# Stepwise mutation of a minibinder against a Roadblock/LC7 domain

The target is a Roadblock/LC7 domain from Rhodobacterales.

Target sequence: MTPEILRHLRKRLPDCELVLYADIASGTVLASDARLAHPQENLDTICSCARAFLNAPRLASHDLTNEAVFQTPTAKRVFLRAFADPCEALACICGPESDLAEVLDAMRAALAEAAPEDFGENILEFREAVAK

Starting binder sequence: MKSVELLFELLDLLISIANIDSKRDYFEISIRDGSLEFYYEHKGKRIHIEFEFSDGAPYVYSPNEKFEKKAEKFFKEHIKDLFEVYDALLKLNQ

This is the structural model for those sequences.
Amino acid sequence: MTPEILRHLRKRLPDCELVLYADIASGTVLASDARLAHPQENLDTICSCARAFLNAPRLASHDLTNEAVFQTPTAKRVFLRAFADPCEALACICGPESDLAEVLDAMRAALAEAAPEDFGENILEFREAVAK
Amino acid sequence: MKSVELLFELLDLLISIANIDSKRDYFEISIRDGSLEFYYEHKGKRIHIEFEFSDGAPYVYSPNEKFEKKAEKFFKEHIKDLFEVYDALLKLNQ
């Protein structure tokens, strides 16, 4: 994941304030892009939210959550686990009127673009098959 | 985030009581004035739960009637914890 990909993701979404890529296992922000500057403390809090929602402990399950959404009257917070590395995740903070399906699709496209070339080819083949 | 962990502990307990497959591929939480709404999807099975705390008349909705009754009992038994989670999540976003 590169800052260029994050910037393109944020700019293609009509009401996206912040995109963030993190190692949610360690709690480390790896990269971000925002419309307005954010203190590191705010970025770390978003990373903690992503870990909490995606890595919540389960009593009887070994499966992890891959996609999580937290909506409030002021924002939609969308978290996606990286395809290639289950320790990493992408987060988008968007306005409350954002189209959730559009945000999720854009985030999936950004994760696919950042993935190794081999993985990206598999995603393209899957999309073509589903479209039929 | 202790409030999110509490939420998942309560949801796991509810799912266990309802005897639903606990594997989570996708979930969505929505919070509004007086309500906490949860969507869960696994293997084409969709669970929708809405907890309403406003007006002193607690309300639970799910399209699965049997699950709705278990969720209503769960809501009554855990209303203070659910409200604590609701309040903490609301404050998280400002």
């Amino acid at each position: 994941m590169t800052p260029e990909i994050l910037r393109h993701l944020r700019k293609r979404l009509p009401d996206c304030e912040l995109v963030l890529y993190a190692d949610i296992a360690s709690g480390t922000v790896l990269a971000s892009d925002a419309r307005l500057a954010h203190p590191q403390e705010n970025l770390d809090t978003i990373c903690s939210c992503a870990r909490a929602f995606l890595n919540a402990p389960r009593l009887a399950s070994h499966d992890l959550t891959n996609e999580a959404v937290f909506q409030t009257p002021t924002a939609k917070r969308v978290f996606l686990r990286a395809f290639a590395d289950p320790c990493e995740a992408l987060a988008c903070i968007c306005g409350p009127e954002s189209d959730l399906a559009e945000v999720l699709d854009a985030m999936r496209a950004a994760l696919a673009e950042a993935a190794p070339e081999d993985f990206g080819e598999n995603i393209l083949e899957f999309r073509e098959a589903v479209a039929k | 985030m202790k409030s999110v962990e509490l939420l998942f502990e309560l949801l796991d307990l509810l799912i266990s009581i309802a005897n639903i497959d606990s594997k989570r591929d996708y979930f969505e939480i929505s919070i509004r004035d007086g309500s906490l709404e949860f969507y869960y999807e696994h293997k084409g099975k969709r669970i929708h739960i809405e907890f309403e705390f406003s007006d002193g008349a607690p309300y639970v909705y799910s399209p699965n009637e049997k699950f709705e009754k278990k969720a209503e009992k769960f809501f009554k038994e855990h209303i203070k914890d659910l409200f604590e989670v609701y309040d903490a999540l609301l404050k998280l976003n400002q």

All structures and binding effects here are model predictions, and experiments might show otherwise.

## Step 1: F27L

F27L is predicted to be beneficial and gives the new incumbent. This position in the binder's first strand keeps its backbone hydrogen bonds to target E67 and V69 but loses side-chain contact with target F53. Leucine may fit more easily beside the paired strands, although the contacts do not explain the gain.

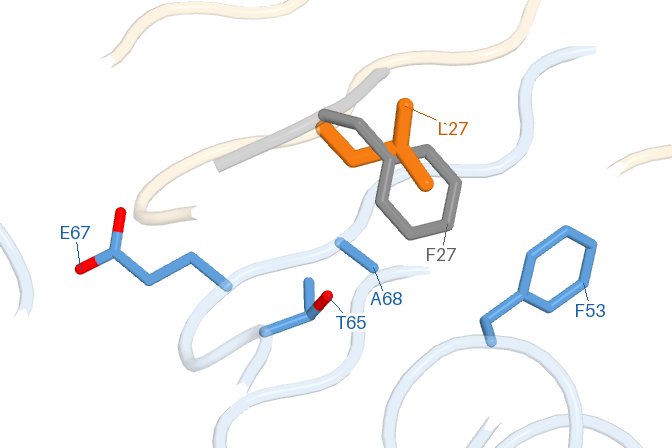
F27L near target F53, E67 and A68, with the old side chain gray, the new one orange and target residues blue. Dashes in these pictures mark polar contacts in a single prediction; the description keeps to bonds found in a majority of the models.

## Step 2: I31L/Y40F/N93D

Together, I31L/Y40F/N93D are predicted to be beneficial and are carried forward. In the binder's second helix, D93 retains hydrogen bonds to target T72 and T74, while the hydrogen bond to target R77 becomes a salt bridge. Binder L31 preserves isoleucine's contacts with target F70, Q71 and T72, and position 40 has no lasting target contact. Charge pairing is a plausible cause, but no mutation is isolated.

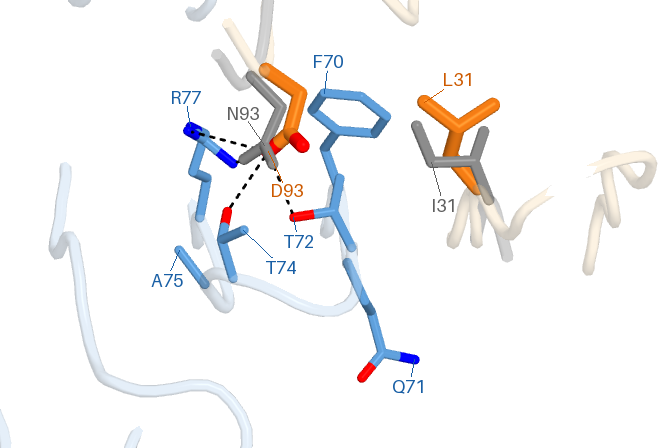
N93D and I31L beside target F70, T72, T74 and R77.

## Step 3: Y26E/L89I

Y26E/L89I is predicted to be strongly deleterious and is discarded. The binder can no longer be placed reliably. In the incumbent, Y26 lies against target E67 and V69, and L89 against target F53 and F70. Glutamate might repel E67, or the branched isoleucine might fit the second helix poorly.

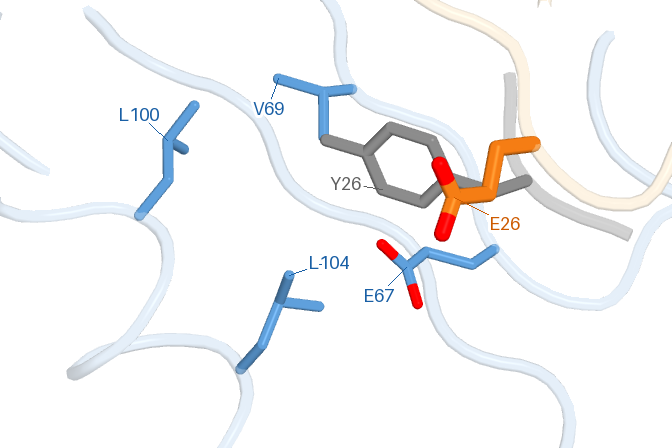
Y26E with target E67, V69, L100 and L104.

## Step 4: V4F/S30Q/L31T

The combination V4F/S30Q/L31T is predicted to be deleterious, so the incumbent stands. Binder T31 keeps its backbone bond but loses packing against target F70 and T72. Binder Q30 touches target Q71 without serine's hydrogen bond, and F4, in the first helix, exchanges target F53 for C49. Weaker cover of the target's phenylalanines may contribute.

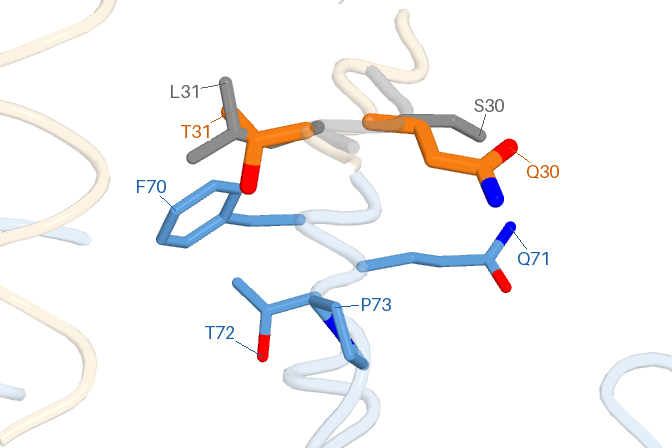
L31T and S30Q near target F70, Q71 and T72.

## Step 5: L31F

L31F is predicted to be deleterious and is not kept. The ring extends contact to target P73, but binder V4 and L89 leave target F53, and binder L92 leaves target C49. Extra bulk at this end of the strand seems to disturb the helices' packing.

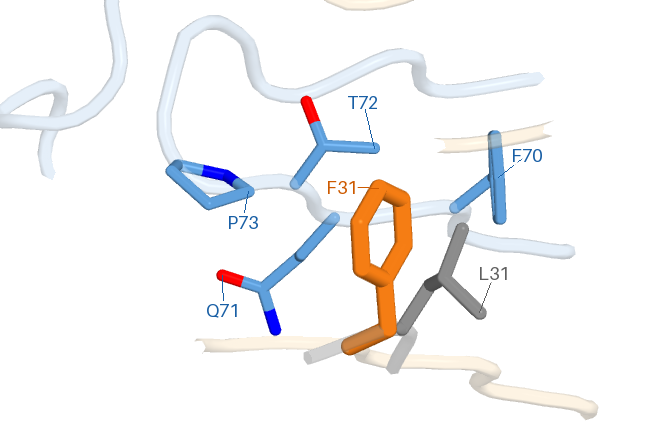
L31F beside target F70, T72 and P73.

## Step 6: I29V

I29V is predicted to be neutral, and the incumbent retains isoleucine. Valine still meets target F53 and F70 and preserves the backbone bonds to target V69 and Q71. Although binder L89 loses contact with F53, a smaller branched hydrophobic residue appears adequate here.

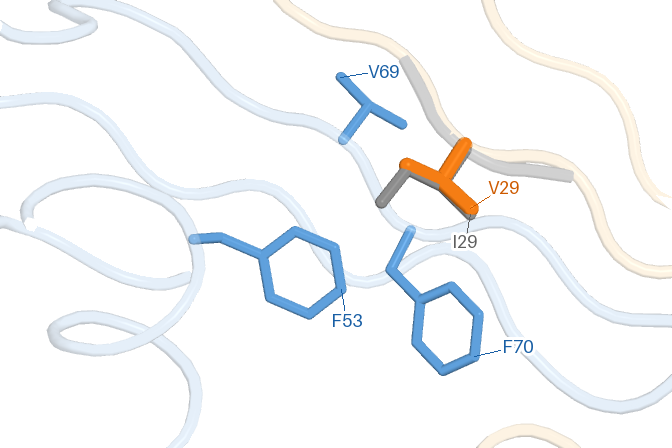
I29V with target F53, V69 and F70.

## Step 7: D25K/Y26R

Predicted to be deleterious, D25K/Y26R is set aside. Binder K25 adds backbone bonding to target N66, and R26 forms a salt bridge with target E67. However, R26 gives up tyrosine's contact with target V69 and approaches the like-charged target R108, while binder E28 loses its hydrogen bond to target Q71. These costs may outweigh the new bonds.

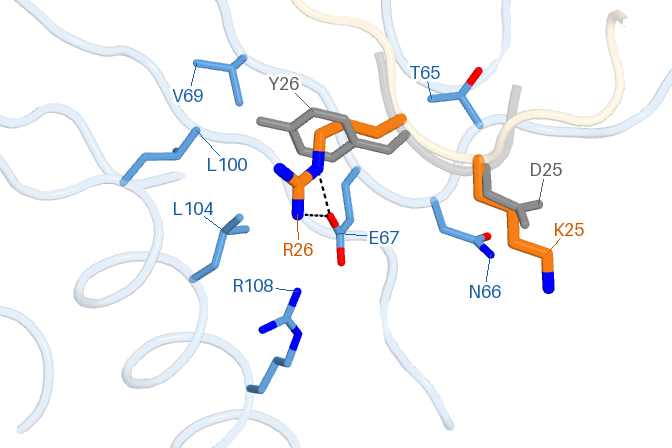
Y26R and D25K near target N66, E67, V69 and R108.

## Step 8: L89M

L89M is predicted to be deleterious, leaving the incumbent unchanged. Leucine reaches both target F53 and F70 from the second helix, whereas methionine meets only F70. The longer, more flexible side chain may suit this space less well.

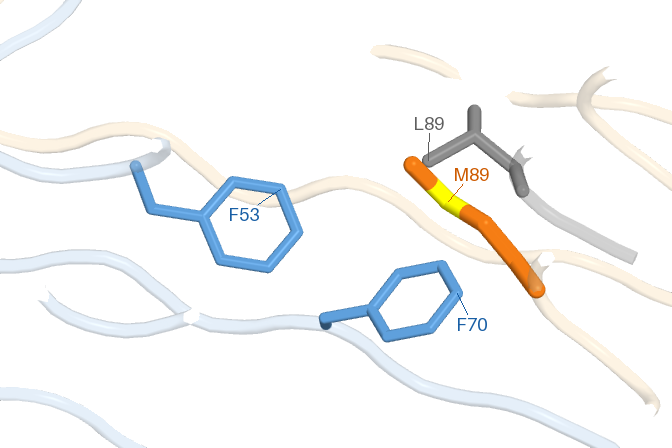
L89M beside target F53 and F70.

## Step 9: L31Y

L31Y is predicted to be strongly deleterious and is dropped. Like phenylalanine, tyrosine reaches target P73 while binder V4 loses target F53. Binder M1 also leaves target C49 and A52. The ring again seems to displace the first helix, and the hydroxyl may add a cost near a nonpolar surface.

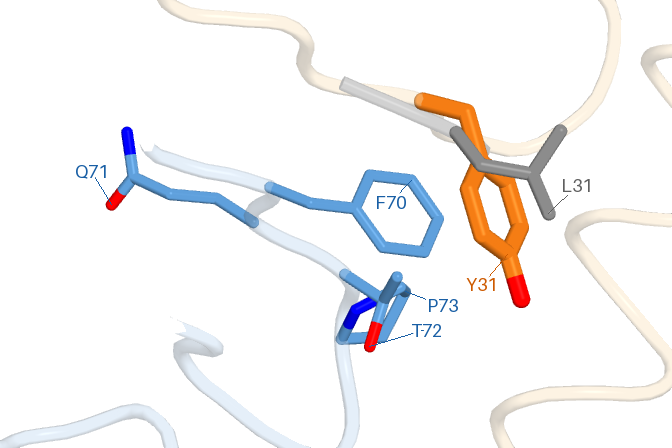
L31Y with target F70, T72 and P73.

## Step 10: S30V

S30V is predicted to be beneficial and joins the incumbent. Serine's hydrogen bond to target Q71 gives way to packing against the same residue, and binder R24 no longer lies close to the like-charged target R58. Valine favors strand conformations, so it may steady the segment that pairs with the target.

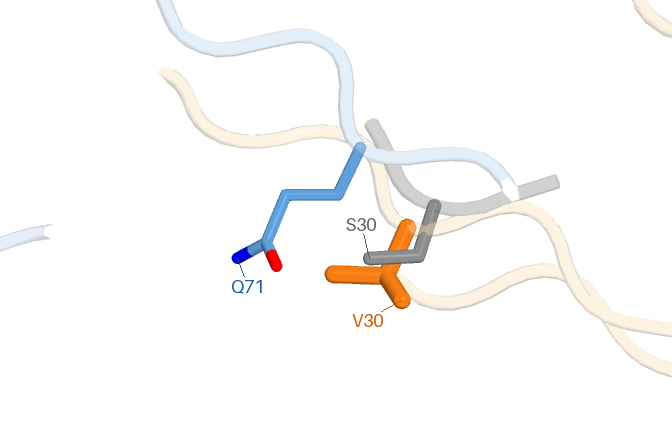
S30V beside target Q71.

## Step 11: L31K

L31K is predicted to be strongly deleterious and is not adopted. Lysine retains leucine's contacts with target F70, Q71 and T72, but probably pays for bringing a charge to a largely nonpolar site. Binder R24 also returns to the vicinity of target R58.

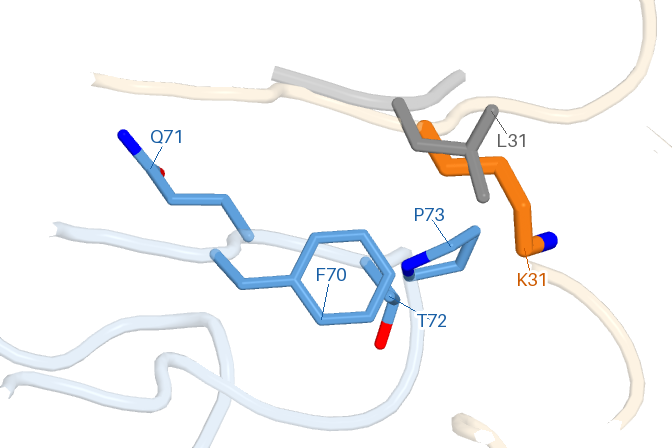
L31K near target F70, Q71 and T72.

## Step 12: I29E

I29E is predicted to be strongly deleterious, and isoleucine stays. No dependable binding arrangement emerges. Binder I29 rests against target F53 and F70 in the middle of the paired strand, where a carboxylate would probably lose water without gaining a partner.

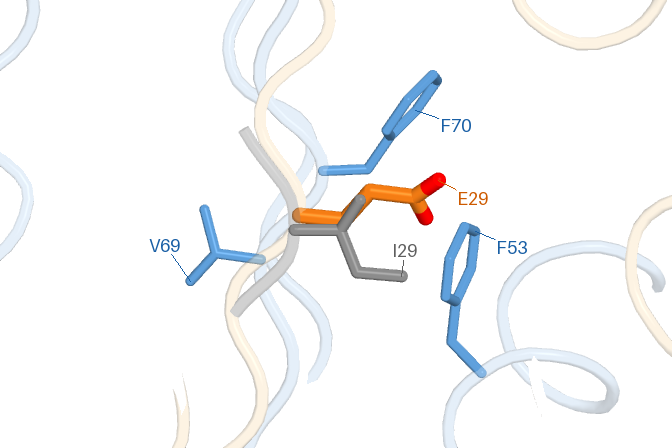
I29E with target F53, V69 and F70.

## Step 13: E28M/I29R/L89N

The triple mutation E28M/I29R/L89N is predicted to be strongly deleterious and is discarded, with the binder's placement again uncertain. It removes binder E28, which hydrogen-bonds to target Q71, and puts charged or polar groups at positions facing target F70. Step 12 suggests that charge at position 29 could suffice, but the effects are not separated.

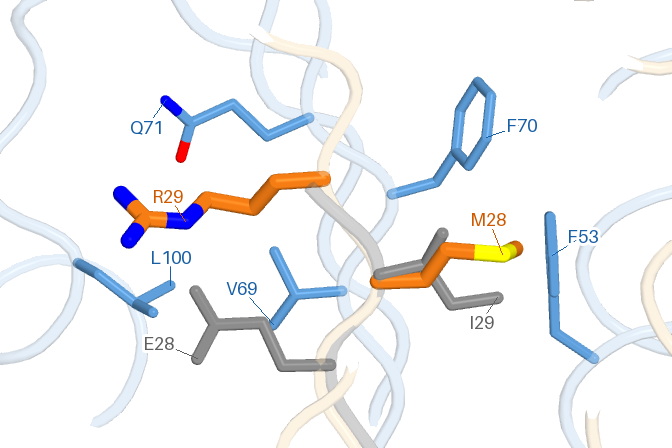
I29R and E28M near target F53, V69, F70 and Q71.

## Step 14: L27Y/E28D/I29K

L27Y/E28D/I29K is also predicted to be strongly deleterious, so the incumbent holds. The complex cannot be modelled with confidence. Binder K29 brings charge toward target F53 and F70, while the larger Y27 and shorter D28 could further disrupt the strand's fit along target E67 to Q71.

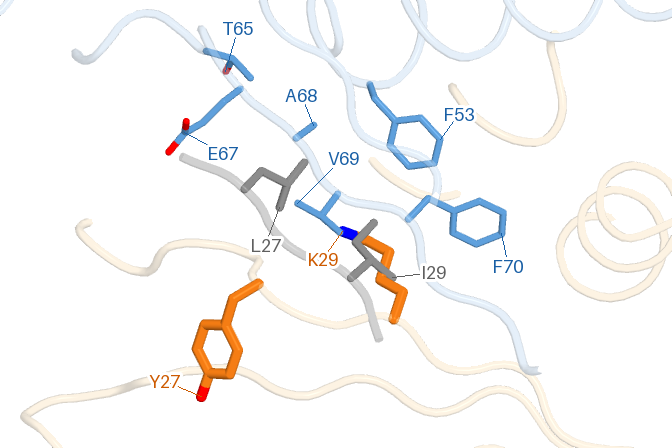
I29K and L27Y beside target F53, E67, V69 and F70.

## Step 15: E5I

E5I is predicted to be deleterious and is not retained. In the binder's first helix, glutamate only grazes target P57, and isoleucine makes no persistent target contact. The interface offers little explanation, though isoleucine may be less favorable in an exposed helical position.

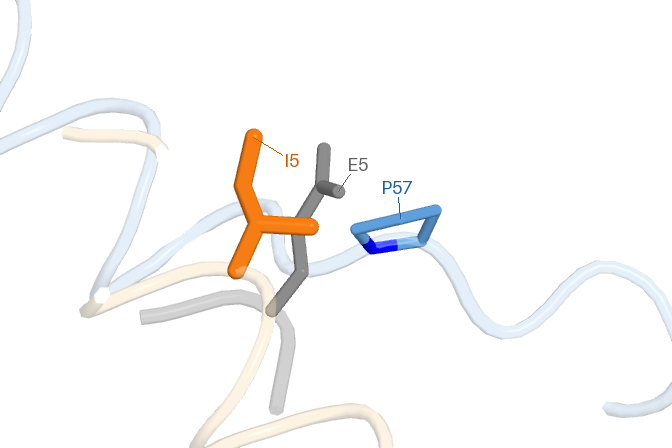
E5I near target P57.

## Step 16: E9A/L27F/L31E

Jointly, E9A/L27F/L31E are predicted to be deleterious and are dropped. Binder E31 keeps its backbone bond to target Q71 but loses packing against target F70 and T72. Binder F27 reverses step 1 with its backbone bonds intact, and A9 merely brushes target L59. Positions 27 and 31 are the likelier causes, given their earlier behavior.

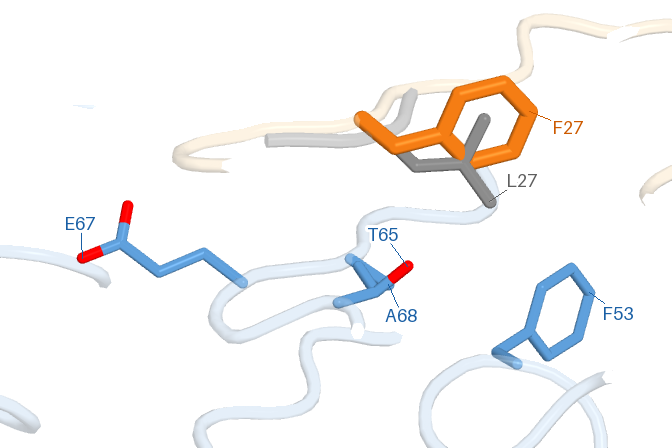
L27F with target F53, E67 and A68.

## Step 17: Y26F

Y26F is predicted to be deleterious, and tyrosine remains. Phenylalanine lies against target E67 and V69 just as tyrosine does. The result suggests that the hydroxyl is useful, but the contacts do not show why.

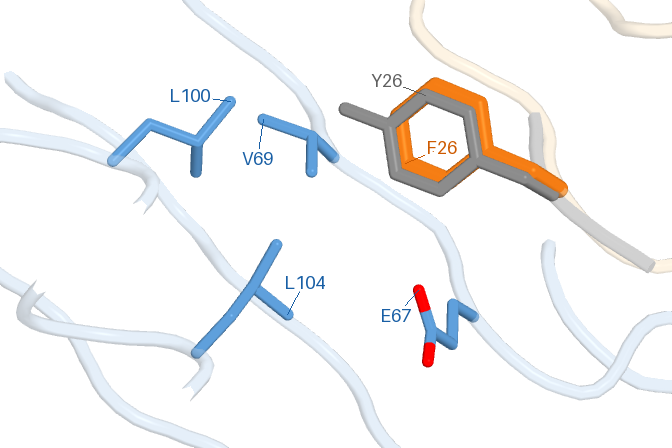
Y26F near target E67, V69, L100 and L104.

## Step 18: R24I/L89A

R24I/L89A is predicted to be strongly beneficial and becomes the incumbent. Binder R24 has only glancing contact with the target, whereas I24 nestles against target L64 and T65 and makes backbone hydrogen bonds with both, extending the strand pairing. Binder A89 largely withdraws from target F70.

The binder also shifts: its V4 moves from target A52 to S48 and C49, and its L7 meets target F53 as its F8 leaves. Isoleucine may anchor the loop while alanine makes room for this movement, but neither is tested alone.

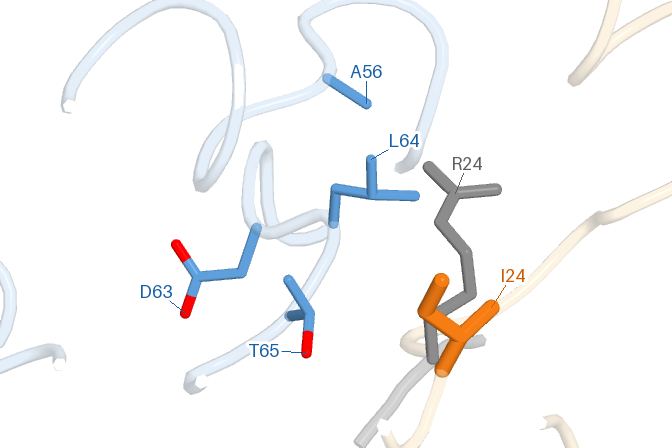
R24I beside target D63, L64 and T65.

## Step 19: K23P/D25K/I29V

K23P/D25K/I29V is predicted to be strongly deleterious and is discarded. Binder P23 loses lysine's salt bridge to target D63, hydrogen bond to target N66 and contact with target T65. Binder K25 bonds through its backbone to target N66 and E67 instead of T65, and the first helix regains earlier contacts. V29 keeps its contacts and is neutral in step 6, so the other mutations are the likelier causes.

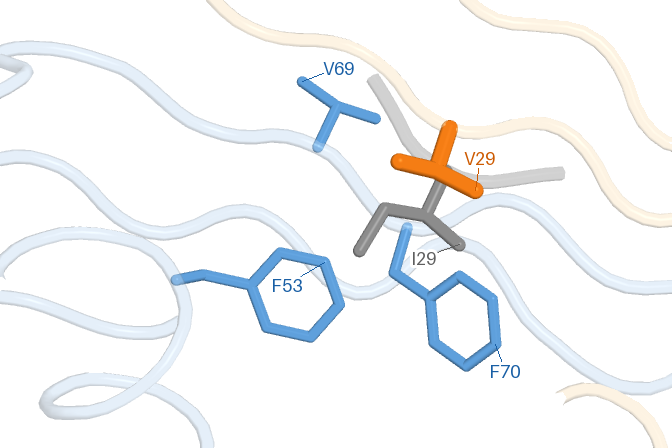
I29V near target F53, V69 and F70.

## Final design and target preferences

The best design is the incumbent from step 18, carrying R24I/F27L/S30V/I31L/Y40F/L89A/N93D. Its modelled interface is confident, and it is predicted to be a large improvement on the start.

Final binder sequence: MKSVELLFELLDLLISIANIDSKIDYLEIVLRDGSLEFYFEHKGKRIHIEFEFSDGAPYVYSPNEKFEKKAEKFFKEHIKDLFEVYDAALKLDQ

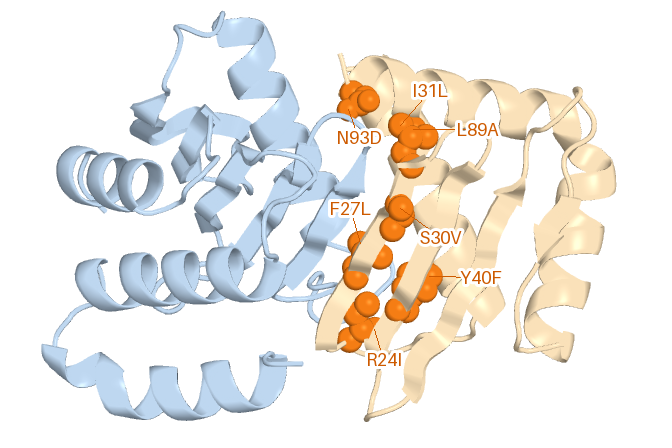
The final complex, with the target pale blue, the binder pale orange and side chains that differ from the start as orange spheres.

The predictions favor a binder strand paired with target E67 to Q71, with backbone bonding extended to target L64 and T65. Along the binder strand they favor tyrosine at 26, leucine at 27, a branched hydrophobic residue at 29 facing target F53 and F70, valine at 30 and leucine at 31. The binder's helices add nonpolar cover, with L7 and L11 against target F53 and L92 against target C49 and F70.

Binder I24 and A89 are favored as a pair. Charged residues appear best placed at the edges, where binder D12, K23 and D93 pair with target R58, D63 and R77, although none is tested alone. The predictions argue against charge at binder position 29, aromatic or charged residues at 31, methionine at 89, and replacing the tyrosine at 26.